# Designing a minibinder against an AmmeMemoRadiSam system radical SAM enzyme

The target is an AmmeMemoRadiSam system radical SAM enzyme, or possibly one domain of it: MWFEITNLVVPTYTDDIDMIDEMCKWVAKYLGPDYPIHFSRFHPHYKLKSLPPTPVDFLEKARKVAMDNGLKFVYIGNVPGHEAENTYCPRCGRILIRRTGYVIREINIENSVCKFCGENIPGVWT

The starting binder has 67 residues: RRRRLQLRVPIEDEEIARALEREFGVRADDDGVFFIDASAYSEDRQARLAELVRESADVLVLNFVRN

Modelled complex:
Amino acid sequence: MWFEITNLVVPTYTDDIDMIDEMCKWVAKYLGPDYPIHFSRFHPHYKLKSLPPTPVDFLEKARKVAMDNGLKFVYIGNVPGHEAENTYCPRCGRILIRRTGYVIREINIENSVCKFCGENIPGVWT
Amino acid sequence: RRRRLQLRVPIEDEEIARALEREFGVRADDDGVFFIDASAYSEDRQARLAELVRESADVLVLNFVRN
């Protein structure tokens, strides 16, 4: 069965890089490196209007920490146009799915493998 | 002071939901979402929790939080 993991990064509550590192270690240990993980940007809304939006630089740092822990499919959410919206091959590093917001611009997965190097790409592709 | 790993997970599979209730003493809210402090459990029980979630969830929301 396939699923995905989300971490909502909220300033002052969950924006601690050491806690994100501990979360990434937990994921790697108990779930393994193959499930997608998203670090989602918080935007102020009625109940939390006093908090700023999450800095994009922090989300980028969180993504690097996740990848340094061996997680293969790490995304940044709610930052349209960010390069971390793309899916990258964990073996060759080439773009497998190019995205801009909700728009898919390019797909380089064929028959569940990277069409460039043949790496098996787990997940639901249809 | 203390850190706890909070899992927020909707579980629609009734068999898995019953296992969570029996084995971990937790109940889903009105929307079918379980809230579980994974760091309260031994490593063996954390592994069991991860197994149940992986088998049944579409999405897991995972944060370390301070108490």
């Amino acid at each position: 069965m396939w699923f995905e993991i989300t971490n909502l990064v909220v300033p002052t509550y969950t924006d601690d890089i050491d806690m994100i590192d501990e979360m990434c270690k937990w994921v790697a240990k108990y779930l393994g490196p193959d499930y997608p993980i998203h670090f989602s940007r918080f935007h102020p809304h009625y109940k939390l209007k006093s908090l700023p939006p999450t800095p994009v630089d922090f989300l980028e740092k969180a993504r690097k920490v996740a990848m340094d822990n061996g997680l293969k499919f790490v995304y940044i959410g709610n930052v349209p146009g960010h390069e971390a919206e793309n899916t990258y091959c964990p073996r060759c590093g080439r773009i497998l799915i190019r995205r801009t917001g909700y728009v898919i611009r390019e797909i380089n997965i064929e028959n569940s493998v990277c069409k460039f190097c043949g790496e098996n790409i787990p997940g639901v592709w249809t | 002071r203390r850190r706890r790993l909070q899992l927020r997970v909707p579980i629609e599979d009734e068999e898995i939901a019953r296992a969570l209730e029996r084995e971990f003493g937790v109940r889903a809210d009105d929307d079918g979402v379980f809230f579980i402090d994974a760091s309260a459990y031994s490593e063996d029980r954390q592994a069991r929790l991860a197994e149940l979630v992986r088998e049944s969830a579409d999405v897991l929301v995972l944060n370390f939080v301070r108490n």

The target site combines a strand running from E4 to L8 with a helical face bearing M19, E22, M23, W26 and Y30. The binder's third strand pairs with that strand, while its first strand and second helix meet the helical face. All structures and outcomes here come from computation, and none has been checked by experiment. Each candidate is built from and compared with the working design, the best so far.

1. What happens with I11→L in a binder loop and A17→R in the first helix? Predicted affinity rises. Neither position has a lasting contact with the target, before or after. Elsewhere, binder F64 gains packing against target W26, and binder D58 loses its backbone hydrogen bond to target E4. These contacts do not explain the gain. Both swaps enter the working design.

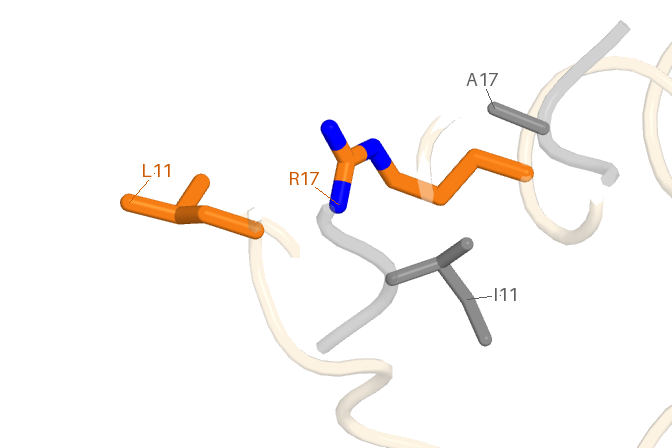
I11→L and A17→R, with old side chains gray and new ones orange; target residues, otherwise blue, are too distant to appear. The close-ups each come from a single predicted structure, whose polar contacts are dashed; a bond that most other predictions lack is treated as absent in the text.

2. How do V61→E and F64→M fare in the third strand? Computed binding goes up, and both are kept. Position 61 only grazes target T6 either way. Methionine at 64 retains the packing on target M19, E22 and M23 but gives up W26, while binder D58 regains its backbone bond. A flexible chain may fit this patch better than a rigid ring, though the swaps cannot be credited separately.

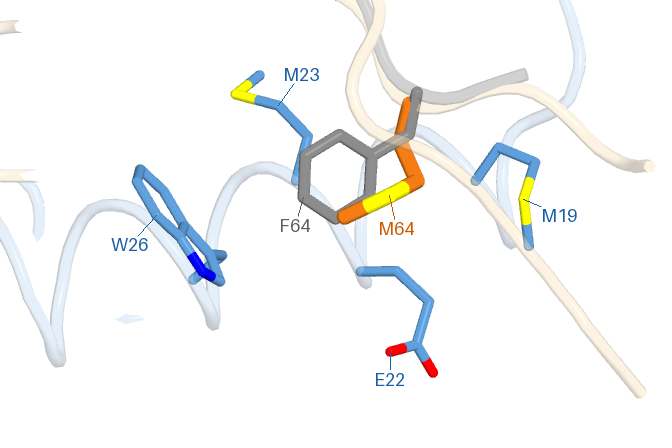
F64→M beside target M19, E22, M23 and W26.

3. What about D58→S, in the loop before the third strand, with V65→T? The pair is computed to be unfavorable and is dropped. Serine brushes target W2, F3 and E4 without the backbone bond that aspartate made to E4. Threonine, like valine, skims target T14 and M19, and now Y13 too. Serine has the same backbone groups as aspartate, so the cost may instead lie in added polarity at 65.

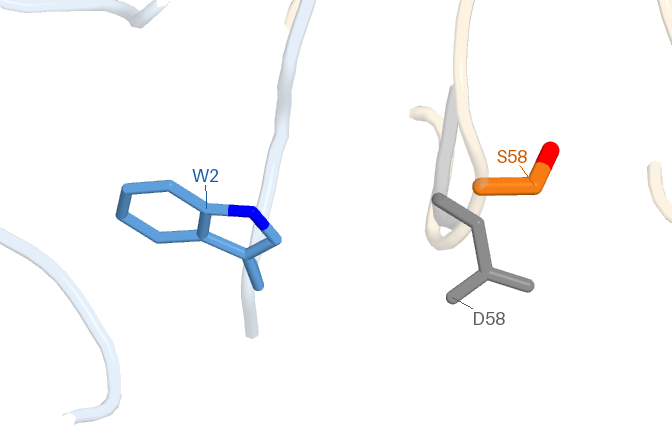
D58→S near target W2.

4. And if V65→T is paired with V59→E? Predicted affinity falls, so neither stays. Both third-strand positions touch the target only lightly, before and after. Elsewhere, binder A38 gains packing on target W26, but binder A50 loses target W26 and L31, and binder N63 loses its hydrogen bond to target L8. This suggests a less favorable seating of the binder.

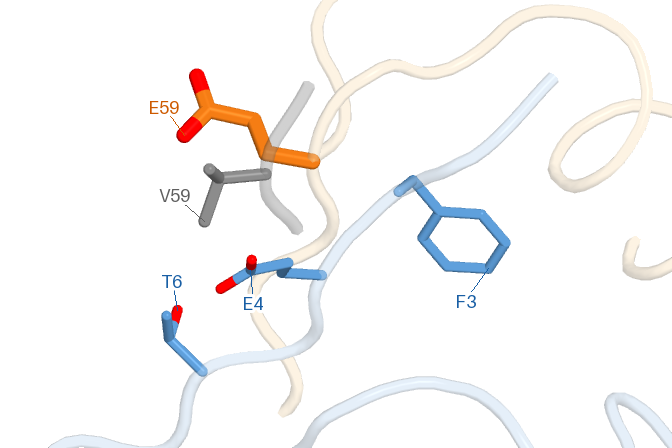
V59→E with target F3, E4 and T6.

5. What does V59→E do alongside F34→Y? Predicted affinity is about the same, and the working design stands. Glutamate hydrogen-bonds to target T6, which valine only brushed, while position 34 in the second strand stays out of the interface. Since E59 is tolerated here, V65→T becomes the likelier cause of the previous two losses.

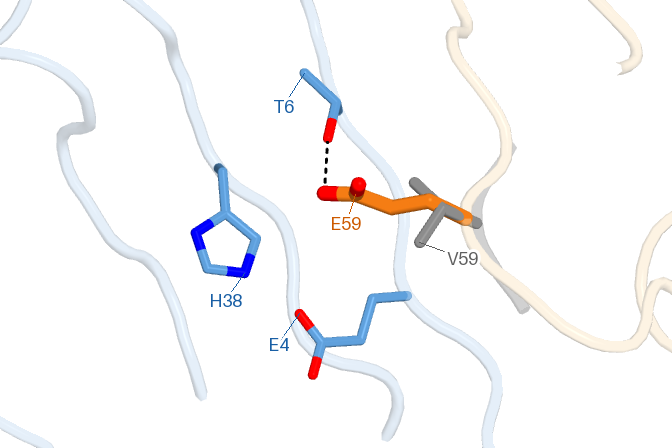
V59→E with target E4, T6 and H38.

6. Where do L5→Q and D58→G lead? Computed binding goes down, and both are set aside. Glutamine in the first strand still lies against target W26, glycine keeps the backbone bond to target E4, and binder E61 gains packing on target T6. The contacts show no obvious loss. An amide may suit tryptophan less well than leucine does, or glycine may loosen the loop.

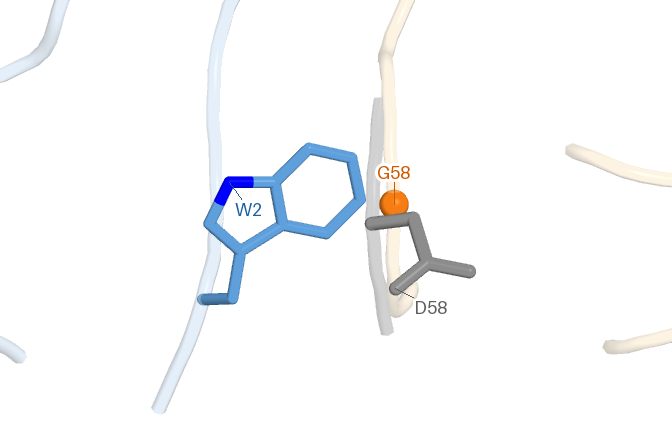
D58→G near target W2.

7. What comes of S56→G in the second helix and N63→Q in the third strand? Predicted affinity increases, and both join the working design. Position 56 has no persistent target contact in either form. The longer glutamine keeps the hydrogen bond to the backbone of target L8, but sheds asparagine's bond to target N7 and its packing on T14. The contacts leave this gain unexplained.

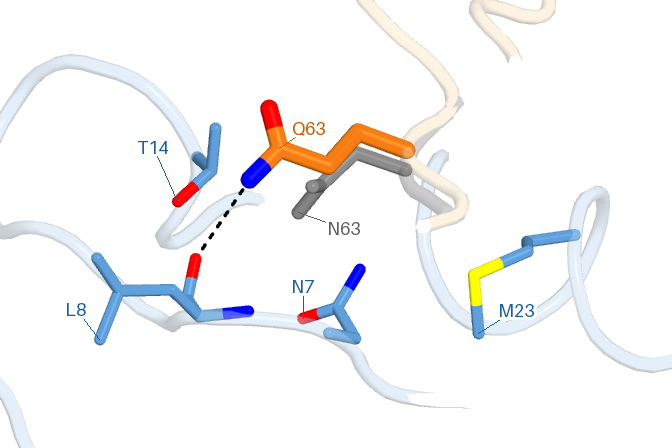
N63→Q among target N7, L8, T14 and M23.

8. How does the interface respond to Q46→E and L62→N? Predicted affinity falls sharply, and the pair is discarded. The binder can no longer be placed reliably, so only the old contacts guide us. Binder Q46 hydrogen-bonds to target W26 and rests on Y30, while binder L62 nestles against target I5, M23 and W26. A polar amide in that hydrophobic patch is plausibly costly, as may be a charge beside the aromatic rings.

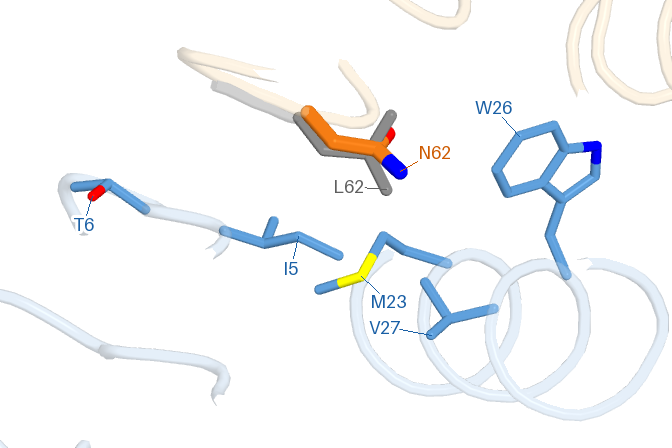
L62→N with target I5, T6, M23, W26 and V27.

9. What follows from R54→P with L60→Y? The combination is computed to be strongly unfavorable, yields no trustworthy binding arrangement and is dropped. In the working design, R54 leans on target Y35, and L60 meets target F3 while its backbone pairs with target E4 and T6. Proline may disrupt the second helix, and the larger tyrosine may crowd the strand pairing.

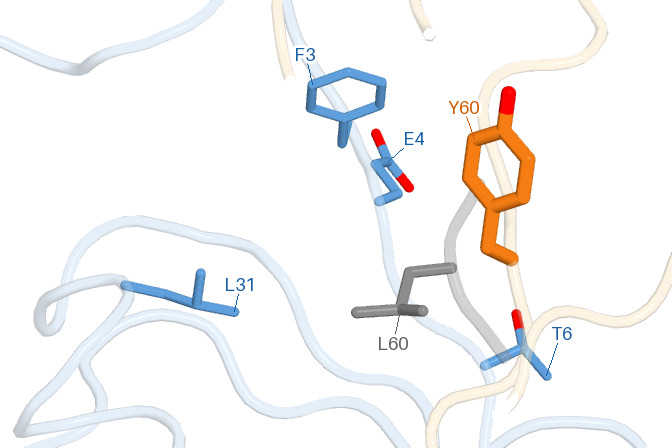
L60→Y with target F3, E4, T6 and L31.

10. Do D58→E and R66→F change anything? Predicted affinity decreases, so neither is retained. Glutamate keeps the backbone bond to target E4 and reaches target M1, and binder A38 picks up target W26. Phenylalanine preserves arginine's packing on target M19 but cannot replace its salt bridge to target D16. Losing that charge pair may outweigh the added packing.

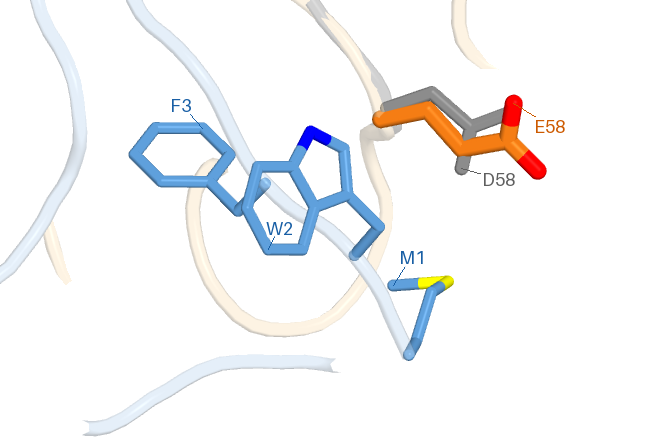
D58→E beside target M1, W2 and F3.

11. What if two alanines grow, through A50→K and A57→R? Computed binding goes down steeply, with no dependable placement of the binder, so both alanines stay. Binder A50 sits in the second helix against target W26, Y30 and L31, where a long, charged chain probably finds little room. Binder A57, in a loop, only skims target W2 and F3, though its swap may contribute too.

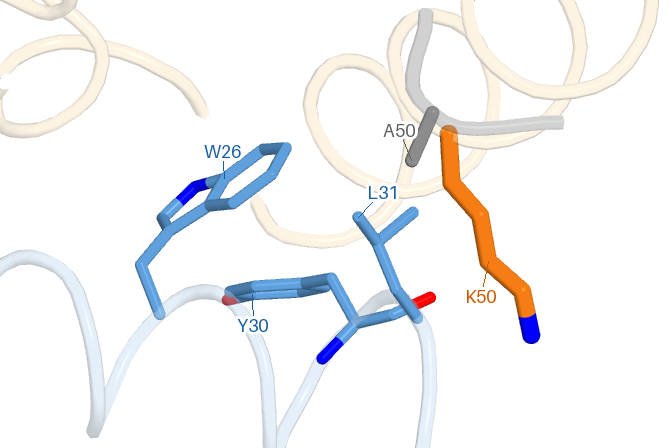
A50→K with target W26, Y30 and L31.

12. How about V53→I with E61→R? This candidate is computed to be unfavorable and is not adopted. Valine in the second helix rests against target F3, whereas the larger isoleucine hardly meets it. Position 61 still just grazes target T6. Binder L5, A38 and R54 gain packing, but A50 loses target W26 and L31. Extra bulk may shift the helix, although the charge reversal could also matter.

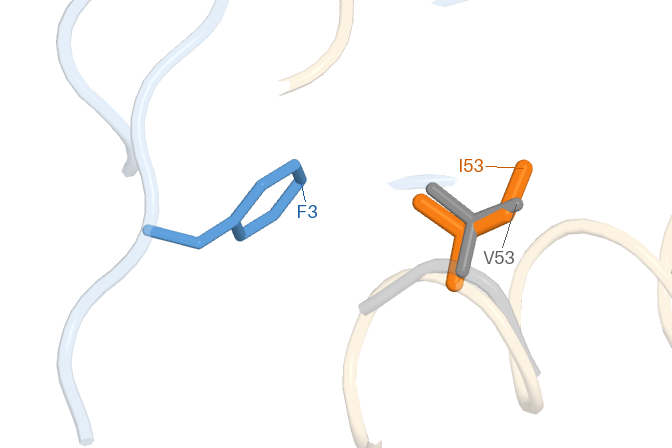
V53→I beside target F3.

13. What is the effect of R54→K and E55→D, both in the second helix? Computed binding is essentially unchanged, and neither is carried forward. Lysine keeps arginine's contact with target Y35 and adds target F3 and L31, while aspartate loses glutamate's faint touch on target M1. Both charges are preserved, which may explain the tolerance.

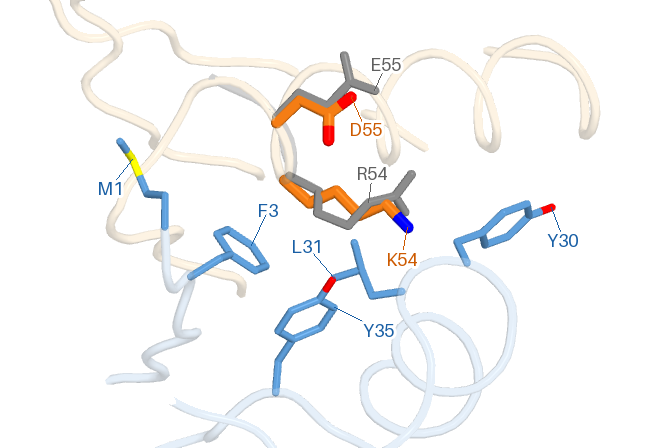
R54→K and E55→D with target M1, F3, Y30, L31 and Y35.

14. What happens when M64→F restores the ring, together with A19→L? Predicted affinity falls, leaving the working design as it is. Binder position 19, in the first helix, stays clear of the target. Phenylalanine covers target M19, E22 and M23 as methionine did, but binder Q63 trades its bond to target L8 for packing on T14. Together with candidate 2, this suggests a preference for methionine, though neither comparison isolates it.

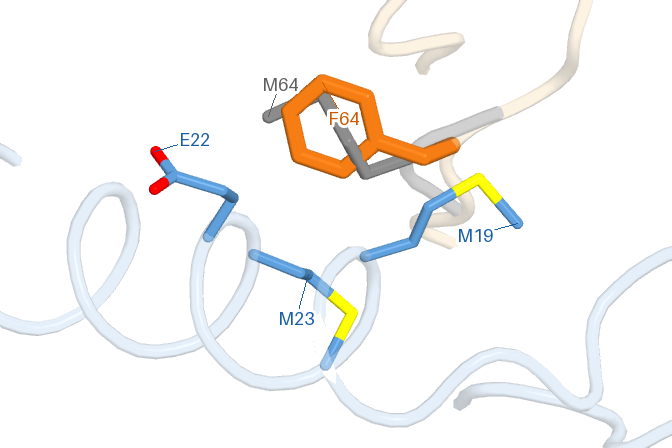
M64→F against target M19, E22 and M23.

15. How does D58→S fare with L62→M? Predicted affinity holds about level, and neither is taken up. Methionine keeps leucine's packing and its backbone bonds to target T6 and N7, and also reaches target V27. Binder Q63 gains target T14. Serine retains the backbone bond to target E4 this time. Position 62 therefore seems to accept another hydrophobic chain, and 58 seems not to require aspartate.

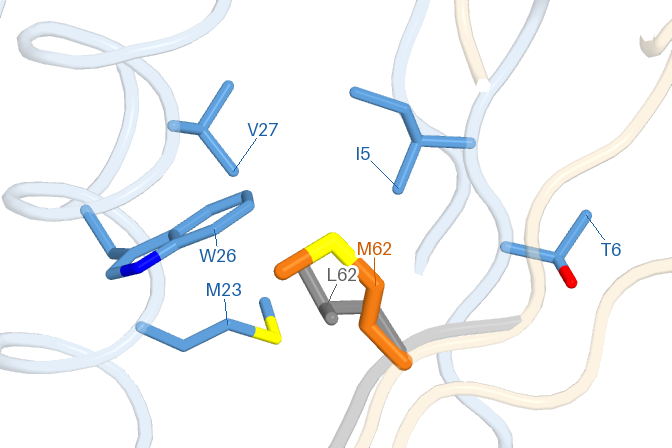
L62→M among target I5, T6, M23, W26 and V27.

16. What results from R3→I and R66→H? Predicted affinity decreases greatly, so the arginines remain. Position 3 leaves target M19 and its salt bridge with E22 for target W26. Histidine stays on target M19 but loses the bridge to D16. Binder R1 takes over the E22 bridge, yet binder A50 loses packing and D58 its backbone bond. The two arginines plausibly help hold the binder in position on this acidic patch.

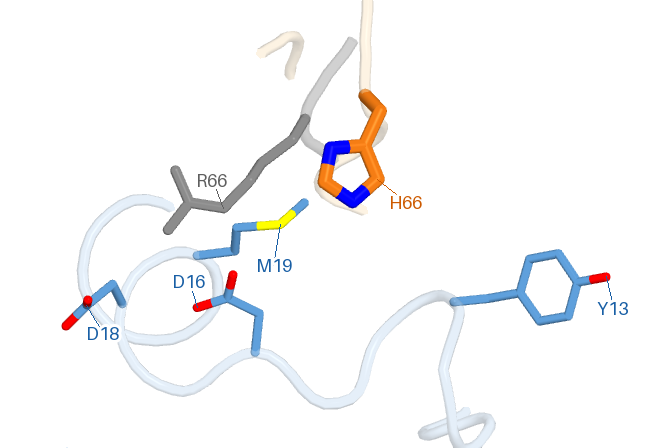
R66→H with target Y13, D16, D18 and M19.

17. What do V53→Y and V59→L bring? Computed binding goes down by a wide margin, and both valines stay. Tyrosine loses valine's packing on target F3, while binder R54 moves against target F3 and L31. Leucine at 59 keeps target E4 and adds T6. As with isoleucine, a larger residue at 53 loses its hold on F3, making that swap the likelier cause.

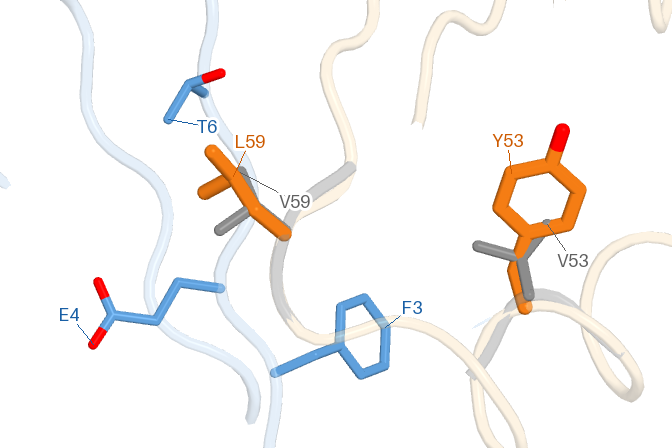
V59→L and V53→Y with target F3, E4 and T6.

The best design overall is candidate 7, which carries I11→L, A17→R, S56→G, V61→E, N63→Q and F64→M and is predicted to bind far better than the start: RRRRLQLRVPLEDEEIRRALEREFGVRADDDGVFFIDASAYSEDRQARLAELVREGADVLELQMVRN

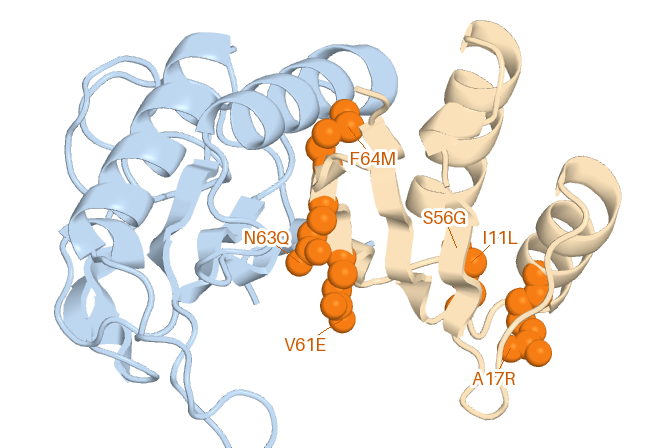
The final complex, with the target pale blue, the binder pale orange and side chains that differ from the start as orange spheres.

So what does this target want? The predictions favor a binder whose backbone at 58, 60 and 62 pairs with target E4 and T6. Along that strand, they favor leucine at 60 against target F3, leucine or methionine at 62 against target I5, M23 and W26, and methionine at 64 over target M19 and M23. Glutamine at 63 supplies a hydrogen bond to the target's L8 backbone.

Around the strand, they favor keeping binder L5 and Q46 on target W26, a small alanine at 50 against the target helix, and a compact valine at 53 on target F3. Arginines at 3 and 66 complement target E22 and D16.

Because the swaps come in pairs, individual preferences remain inferences. The predictions nevertheless argue against polar residues at binder positions 5, 62 and 65, added bulk at 50, 53 and 60, proline in the second helix, and removal of the salt-bridging arginines.